Designing a minibinder against YceK

This site on the HTH-type transcriptional regulator YceK mixes leucines and aromatic rings with lysines and acidic residues. The chemical problem is to cover the oily surface without burying a charge that has no partner. All structures and outcomes here were computed, and none was measured.

Target sequence: MNIKQQNKKQVLVPMLKALADETRLDIVRTLRDTPGELSCGDIGERMSIAKSTASYHFRTLREAGLISTRKDIRTKYVSLRRDVFDEYLPGFLDSL

Starting binder, 88 residues: GVAEIRREIEELRRRFEEYAKKYLEGPVEALEIYLELVKDMLKEVEENIGEPGVEQEAKELRLLIRLLRPYLEYQIRRAKERERRENQ

Predicted starting complex, target first:
């Protein structure tokens, strides 16, 4: 009956797998250090990576529940799910 | 050969995942046990990092382990700091 308790153990390893890439760690650091949202283009520029590469990494992080995306007209924005980090990986963002 | 090394990397990944499920949410004593296991697993994966056919998997596992080590050290340090405050 308590599916949420079971799900915590089931999501921790996928979250760590999603973070196990130097580019994705840098995306997370950038979002951690920036208030609010960044456009996908802003992140790509800051990190000097191609748009298709950035999109792949955003998808991986989003599927793990670590970032949120929203689309405004033609621009996709990305924000860090700090609530997810605080709940499932407390202290992780500070340890980066 | 290569098939044996692939099985070793797969077994290390399985152990990493099992230990994460078992220990990551545990008390300080469990975290300290896990930290020692993580140090051992890092040594094992680094012994295999240059092998063709498993290099990418070994590099991914190494990064997972390298992420977890400082996180565990941070959590252990915080827990011990709380104990000192409560005992004073």
């Amino acid at each position: 009956m308590n599916i949420k308790q079971q799900n915590k153990k089931q999501v921790l390893v996928p979250m760590l797998k999603a973070l196990a890439d130097e580019t994705r760690l840098d995306i997370v650091r950038t979002l951690r250090d920036t208030p609010g949202e960044l456009s996908c283009g802003d992140i790509g520029e800051r990190m000097s990576i191609a748009k298709s590469t950035a999109s792949y990494h955003f998808r991986t992080l989003r599927e793990a529940g670590l970032i949120s995306t929203r689309k405004d007209i033609r621009t996709k924005y990305v924000s860090l799910r700090r609530d997810v980090f605080d709940e499932y990986l407390p202290g992780f963002l500070d340890s980066l | 050969g290569v098939a044996e090394i692939r099985r070793e990397i797969e077994e290390l990944r399985r152990r990493f995942e099992e230990y994460a499920k078992k220990y990551l949410e545990g008390p300080v004593e469990a975290l300290e046990i896990y930290l020692e296991l993580v140090k051992d697993m890092l040594k094992e994966v680094e012994e295999n990092i240059g092998e063709p056919g498993v290099e990418q998997e070994a590099k991914e596992l190494r990064l997972l382990i390298r992420l977890l080590r400082p996180y565990l050290e941070y959590q252990i340090r915080r827990a011990k700091e709380r104990e000192r405050r409560e005992n004073q």

A script chose the swaps, always in the binder, and applied each set to the running best. The starting design had no reliable pose, so its contacts could not be assigned.

Round 1. The binder was changed by L67F, in its third helix. What followed for predicted binding was impairment. The variant also lacked a reliable pose, leaving no contacts to explain the result.

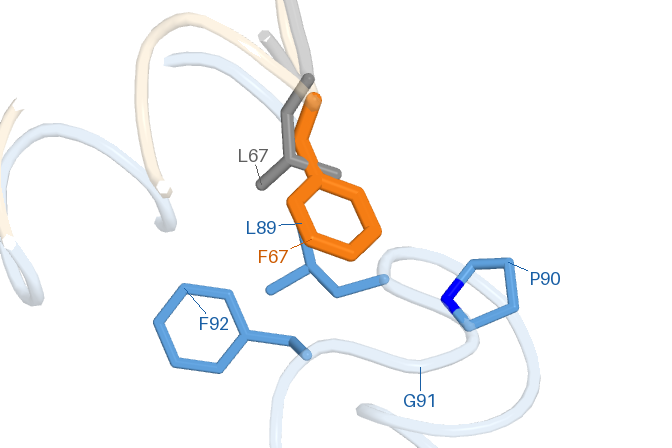
L67F is overlaid near target L89, P90, G91 and F92, with the old side chain gray, the new one orange and target residues blue. Throughout, dashed lines are the polar contacts of just the one model drawn; the text goes by what most predictions agree on, which may be fewer bonds.

Round 2. L63M, L64A and L67A replaced leucines along the third helix. The variant's modelled grip loosened, and its pose remained uncertain. The alanines may have removed useful oily surface, but no swap was isolated.

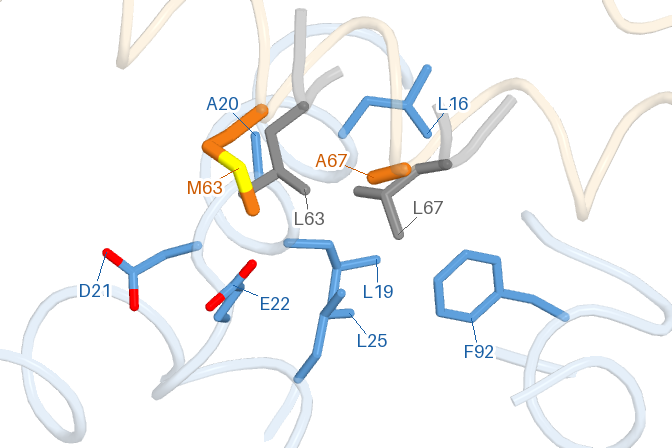
L63M and L67A are shown with target L16, L19, A20, L25 and F92.

Round 3. R13L traded a charge for an oily side chain in the first helix. This binder was predicted to roughly match the running best. No pose emerged, and the starting design stayed.

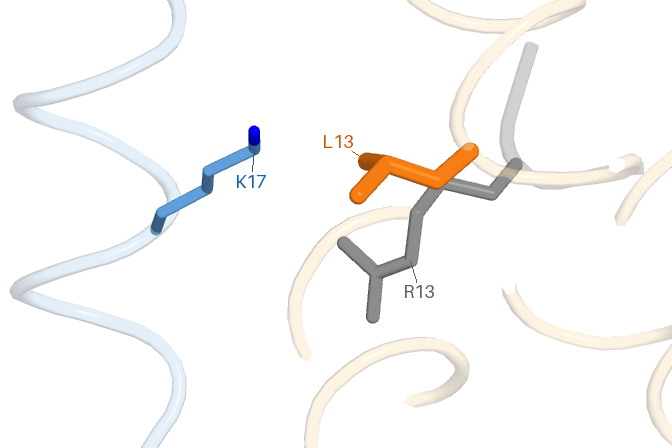
R13L is shown with target K17.

Round 4. The binder was altered by L67H, placing a polar ring in the third helix. Its predicted grip was thereby loosened. With the pose still unresolved, a preference for leucine over rings here could only be suspected.

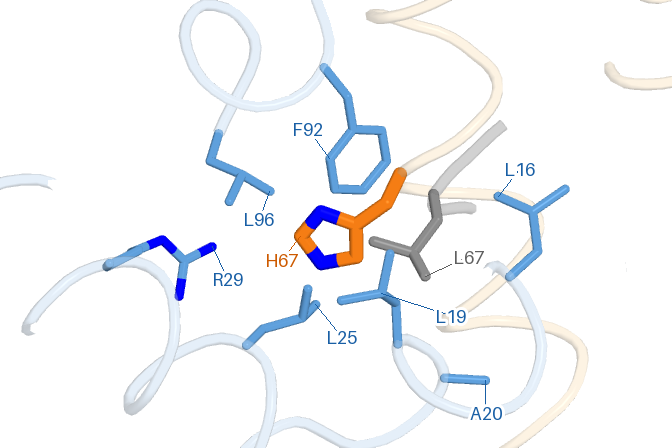
L67H is shown with target L16, L19, A20, L25 and F92.

Round 5. Y71F, Y74I and R78E changed the later turns of the third helix. Predicted binding was enhanced, and all three were carried forward. A credible pose appeared, with binder F71 against target L12, while I74 and E78 made no lasting contact. Shedding the hydroxyl plausibly suited a leucine neighbor, though the credit belonged to the group.

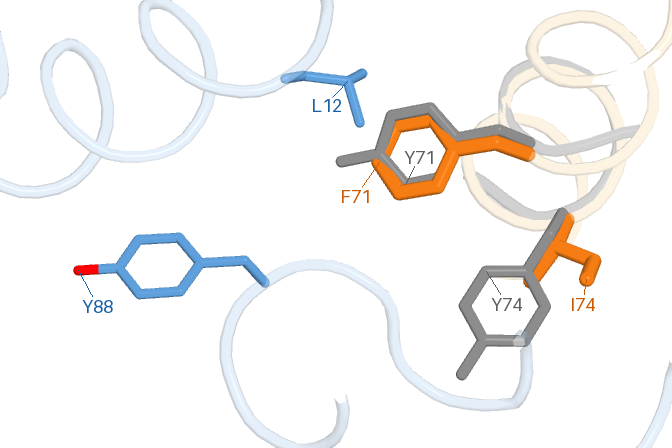
Y71F and Y74I are overlaid near target L12 and Y88.

Round 6. I5M came with the reversions F71Y and I74Y. Of the old residues, only F71 had held a steady contact, with target L12. The modelled grip loosened. Binder Y71 now lay against target L89 and P90, Y74 reached target P90 and G91, and M5 stayed clear. Binder K21 gained a backbone hydrogen bond to target K9, and binder E25 met target K8, but these additions apparently did not compensate.

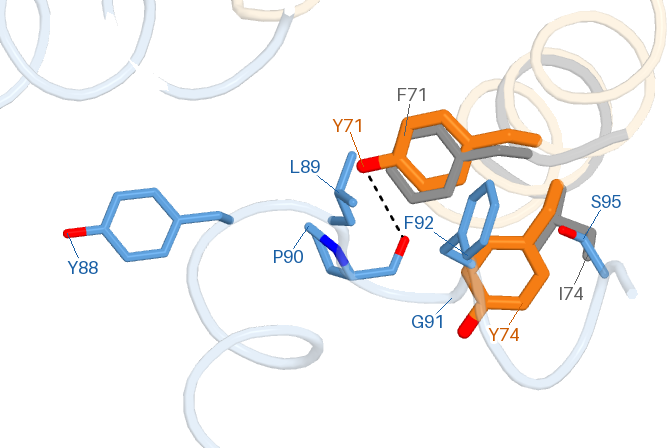
F71Y and I74Y are overlaid near target Y88, L89, P90, G91 and F92.

Round 7. E44I in the second helix joined I65W and P70N in the third, all at positions without steady target contact. This binder was predicted to outbind the running best and replaced it. The new residues made no steady contact either, but binder F16, E17 and L63 gained packing on target L16, V13 and E22, respectively. The effect was probably indirect, perhaps because removing proline let the helix settle.

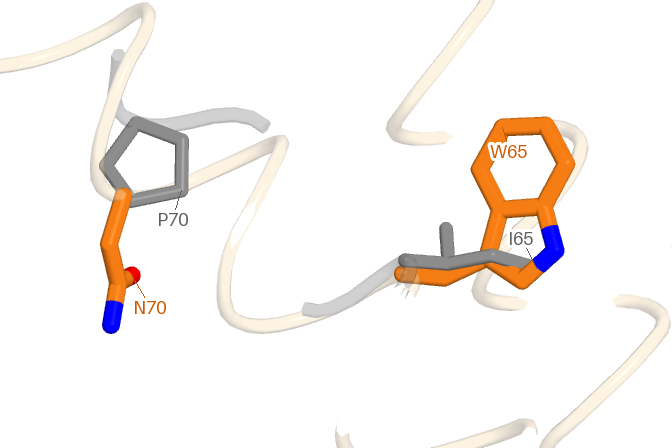
P70N and I65W are shown with no target residue close enough to draw.

Round 8. The binder was altered by I74Y, where isoleucine now rested on target G91. Its computed grip was thereby loosened. Tyrosine touched both P90 and G91 of the target, yet this loop seemed to suit the more compact, nonpolar side chain.

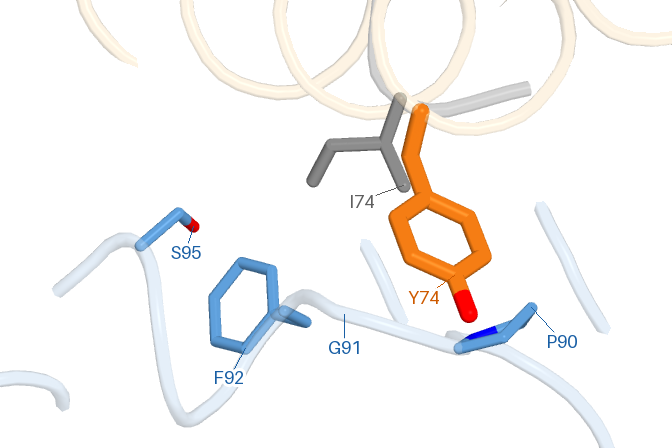
I74Y is shown with target P90, G91, F92 and S95.

Round 9. A20E, L63I and F71Y came together. Binder A20 had grazed target L12 and V13, L63 had spanned target A20, D21, E22 and L25, and F71 had covered target L12 and L89. Predicted binding was severely impaired. Binder I63 kept only target A20 and D21, Y71 retained its partners, and E20 pressed on target V13. Binder F16 and E17 lost their packing. Shorter reach at 63 and an acid against valine were both plausible causes.

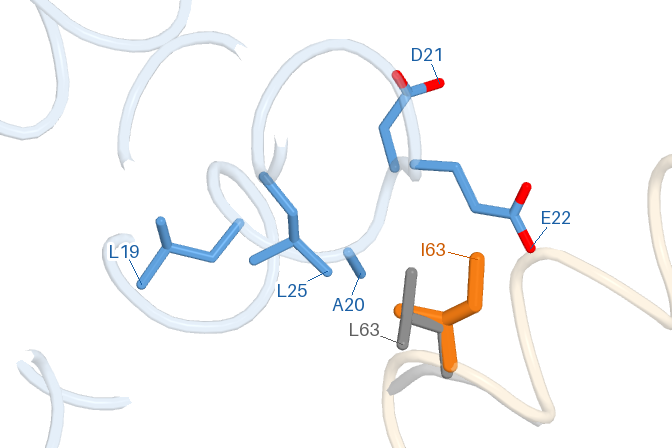
L63I is shown with target L19, A20, D21, E22 and L25.

Round 10. The swaps were E17D, L67F and E78K. Binder E17 had packed on target V13 and formed a salt bridge with target K17, L67 had nestled against target L19, A20 and F92, and E78 had no steady partner. The modelled grip loosened sharply, and the pose became unreliable. The shorter acid may have missed the lysine, or the ring may have crowded the leucine's space.

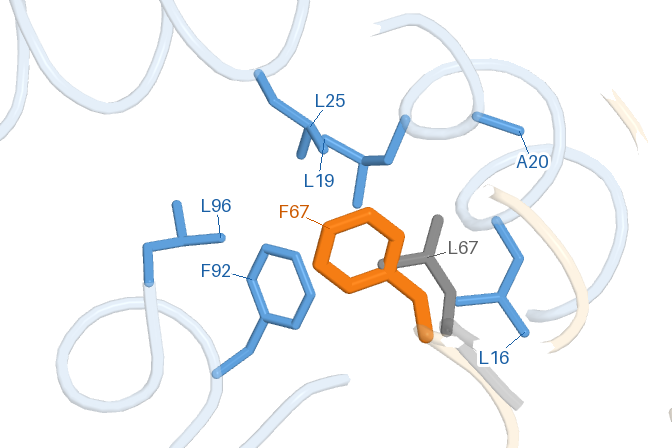
L67F is overlaid near target L16, L19, A20, L25 and F92.

Round 11. K21H, L63A and F71M were combined. Binder K21 had brushed target K9 and V13, L63 had covered target A20 to E22 and L25, and F71 had met target L12 and L89. This binder was predicted to underperform the running best by far. The pose shifted, leaving H21 on target K9, A63 on target A20 alone, and M71 on target L16 and L89. Binder L64 left target L16, and binder E17 left target V13. Lost packing probably outweighed relief of the repulsion between binder E60 and target D21.

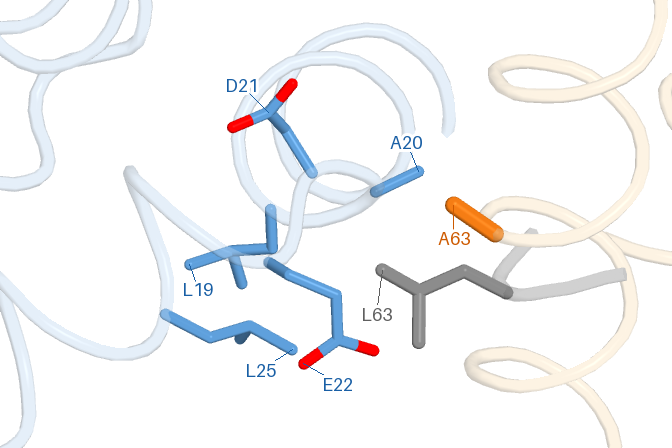
L63A is shown with target L19, A20, D21, E22 and L25.

Round 12. The binder was altered by L63R alone, at the leucine spanning target A20, D21, E22 and L25. Its predicted grip was greatly loosened, and no dependable pose remained. Despite the nearby acids, this spot appeared to need nonpolar packing more than an opposite charge.

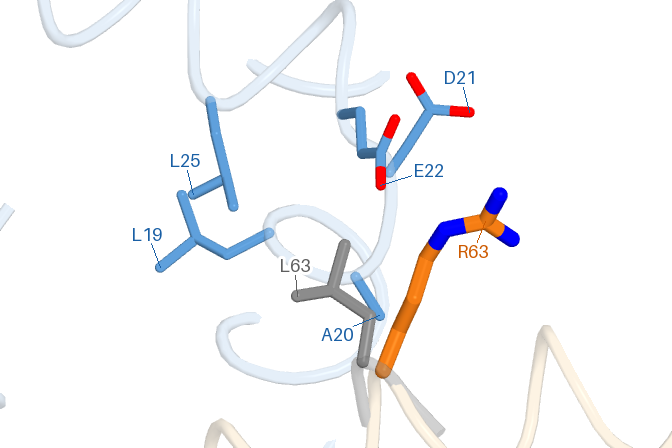
L63R is shown with target L19, A20, D21, E22 and L25.

Round 13. L68N replaced a third-helix leucine that only skimmed target L16. Predicted binding was impaired. Asparagine skimmed the same residue, and binder E17 lost its packing on target V13. A short polar amide likely offered little to a leucine surface.

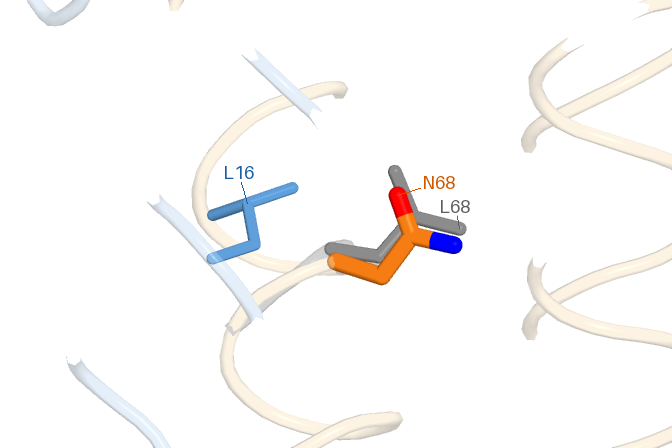
L68N is shown with target L16.

Round 14. L68M changed the same leucine at the edge of target L16. The modelled grip tightened, and the swap was kept. Methionine packed properly on target L16, although binder F16 lost that partner and binder E17 lost target V13. A longer, flexible, nonpolar chain presumably closed a gap that neither leucine nor asparagine could fill.

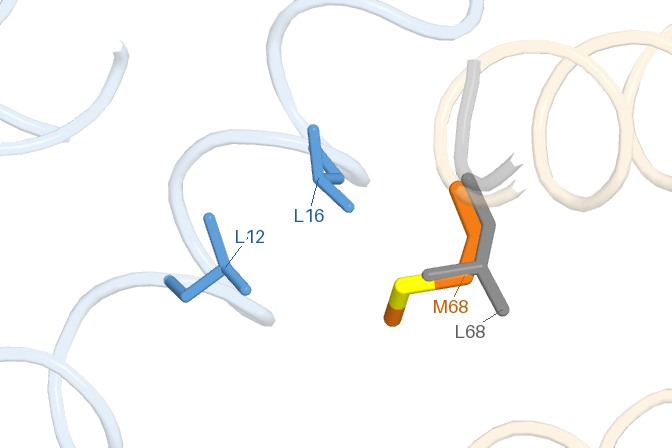
L68M is shown with target L12 and L16.

Round 15. I74R replaced the isoleucine lying on target G91. This binder was predicted to underperform the running best. Arginine still touched that glycine, but binder N70 lost a hydrogen bond to target S95. Like tyrosine, it may have been too large or polar for the loop.

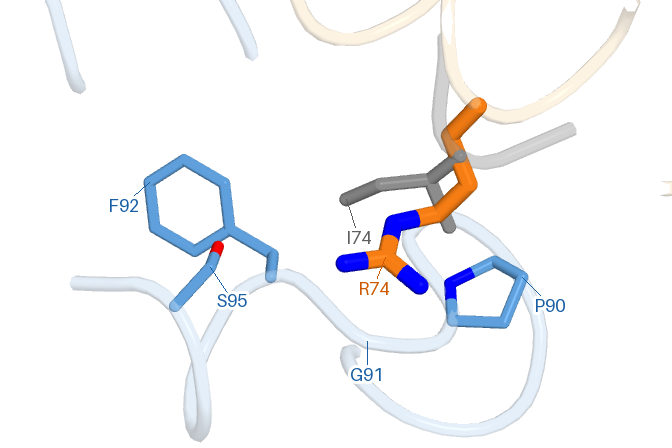
I74R is shown with target P90, G91, F92 and S95.

Round 16. The binder was altered by Y34F, at a second-helix position with no steady target contact. Its predicted grip was thereby tightened, making it the running best. F34 also stayed clear of the target. Binder L24 gained a backbone hydrogen bond to target K9, while binder E25 lost its salt bridge to that lysine and binder F16 left target V13. Removing the hydroxyl may have adjusted the binder's own packing.

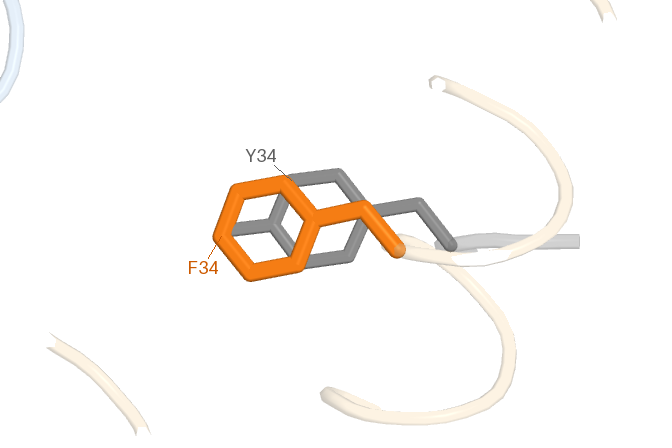
Y34F is shown with no target residue close enough to draw.

Round 17. L67I changed the leucine set against target L19, A20 and F92. Predicted binding was impaired. Isoleucine kept those partners and added target L16 and L25. Binder Q75 gained packing and a hydrogen bond to the backbone at target P90, while binder L24 lost packing on target K9. The contacts did not explain the decline, though branching near the backbone suits a helix less well.

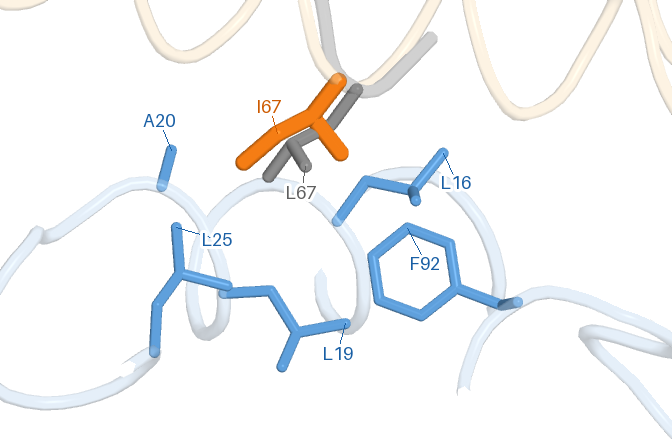
L67I is shown with target L16, L19, A20, L25 and F92.

Round 18. F16A, L63A and Q75M were combined. Binder F16 had grazed target V13, Q75 had grazed target P90, and L63 had covered target A20 to E22 and L25. The modelled grip loosened drastically, and no reliable pose survived. Truncating L63 was a likely contributor, given the other variants there, but was not isolated.

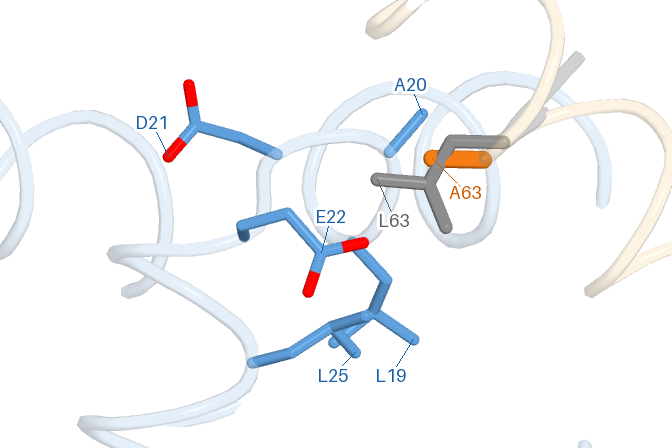
L63A is shown with target L19, A20, D21, E22 and L25.

The overall best came from round 16 and carried Y34F, E44I, I65W, L68M, P70N, Y71F, Y74I and R78E. It was predicted to bind far better than the start, with a confidently modelled interface.

Final binder: GVAEIRREIEELRRRFEEYAKKYLEGPVEALEIFLELVKDMLKIVEENIGEPGVEQEAKELRLLWRLMRNFLEIQIREAKERERRENQ

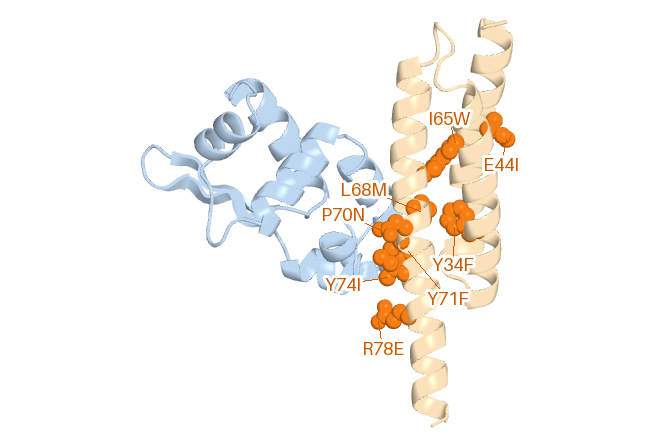
The final complex shows the target in pale blue, the binder in pale orange and side chains differing from the start as orange spheres.

The predictions favored a nonpolar face on the binder's third helix. Leucine suited position 63, over target A20 to E22 and L25, and position 67, against target L19, A20 and F92. Binder L64 covered target L16, K17 and A20. Flexible methionine at 68 reached target L12 and L16, phenylalanine at 71 met target L12 and L89, and compact isoleucine at 74 suited target G91.

Around this face, binder E17 paired with target K17, N70 hydrogen-bonded to target S95, L24 held target K9 and L12, and E25 lay against target N7 and K9. Away from the interface, phenylalanine was favored over tyrosine at binder position 34.

The predictions disfavored arginine at binder position 63, rings or isoleucine at 67, asparagine at 68, and tyrosine or arginine at 74. Alanine or isoleucine at 63 and tyrosine at 71 were also suspect, though tested only alongside other swaps. Well-fitted nonpolar side chains appeared to matter more than simply touching more of the target.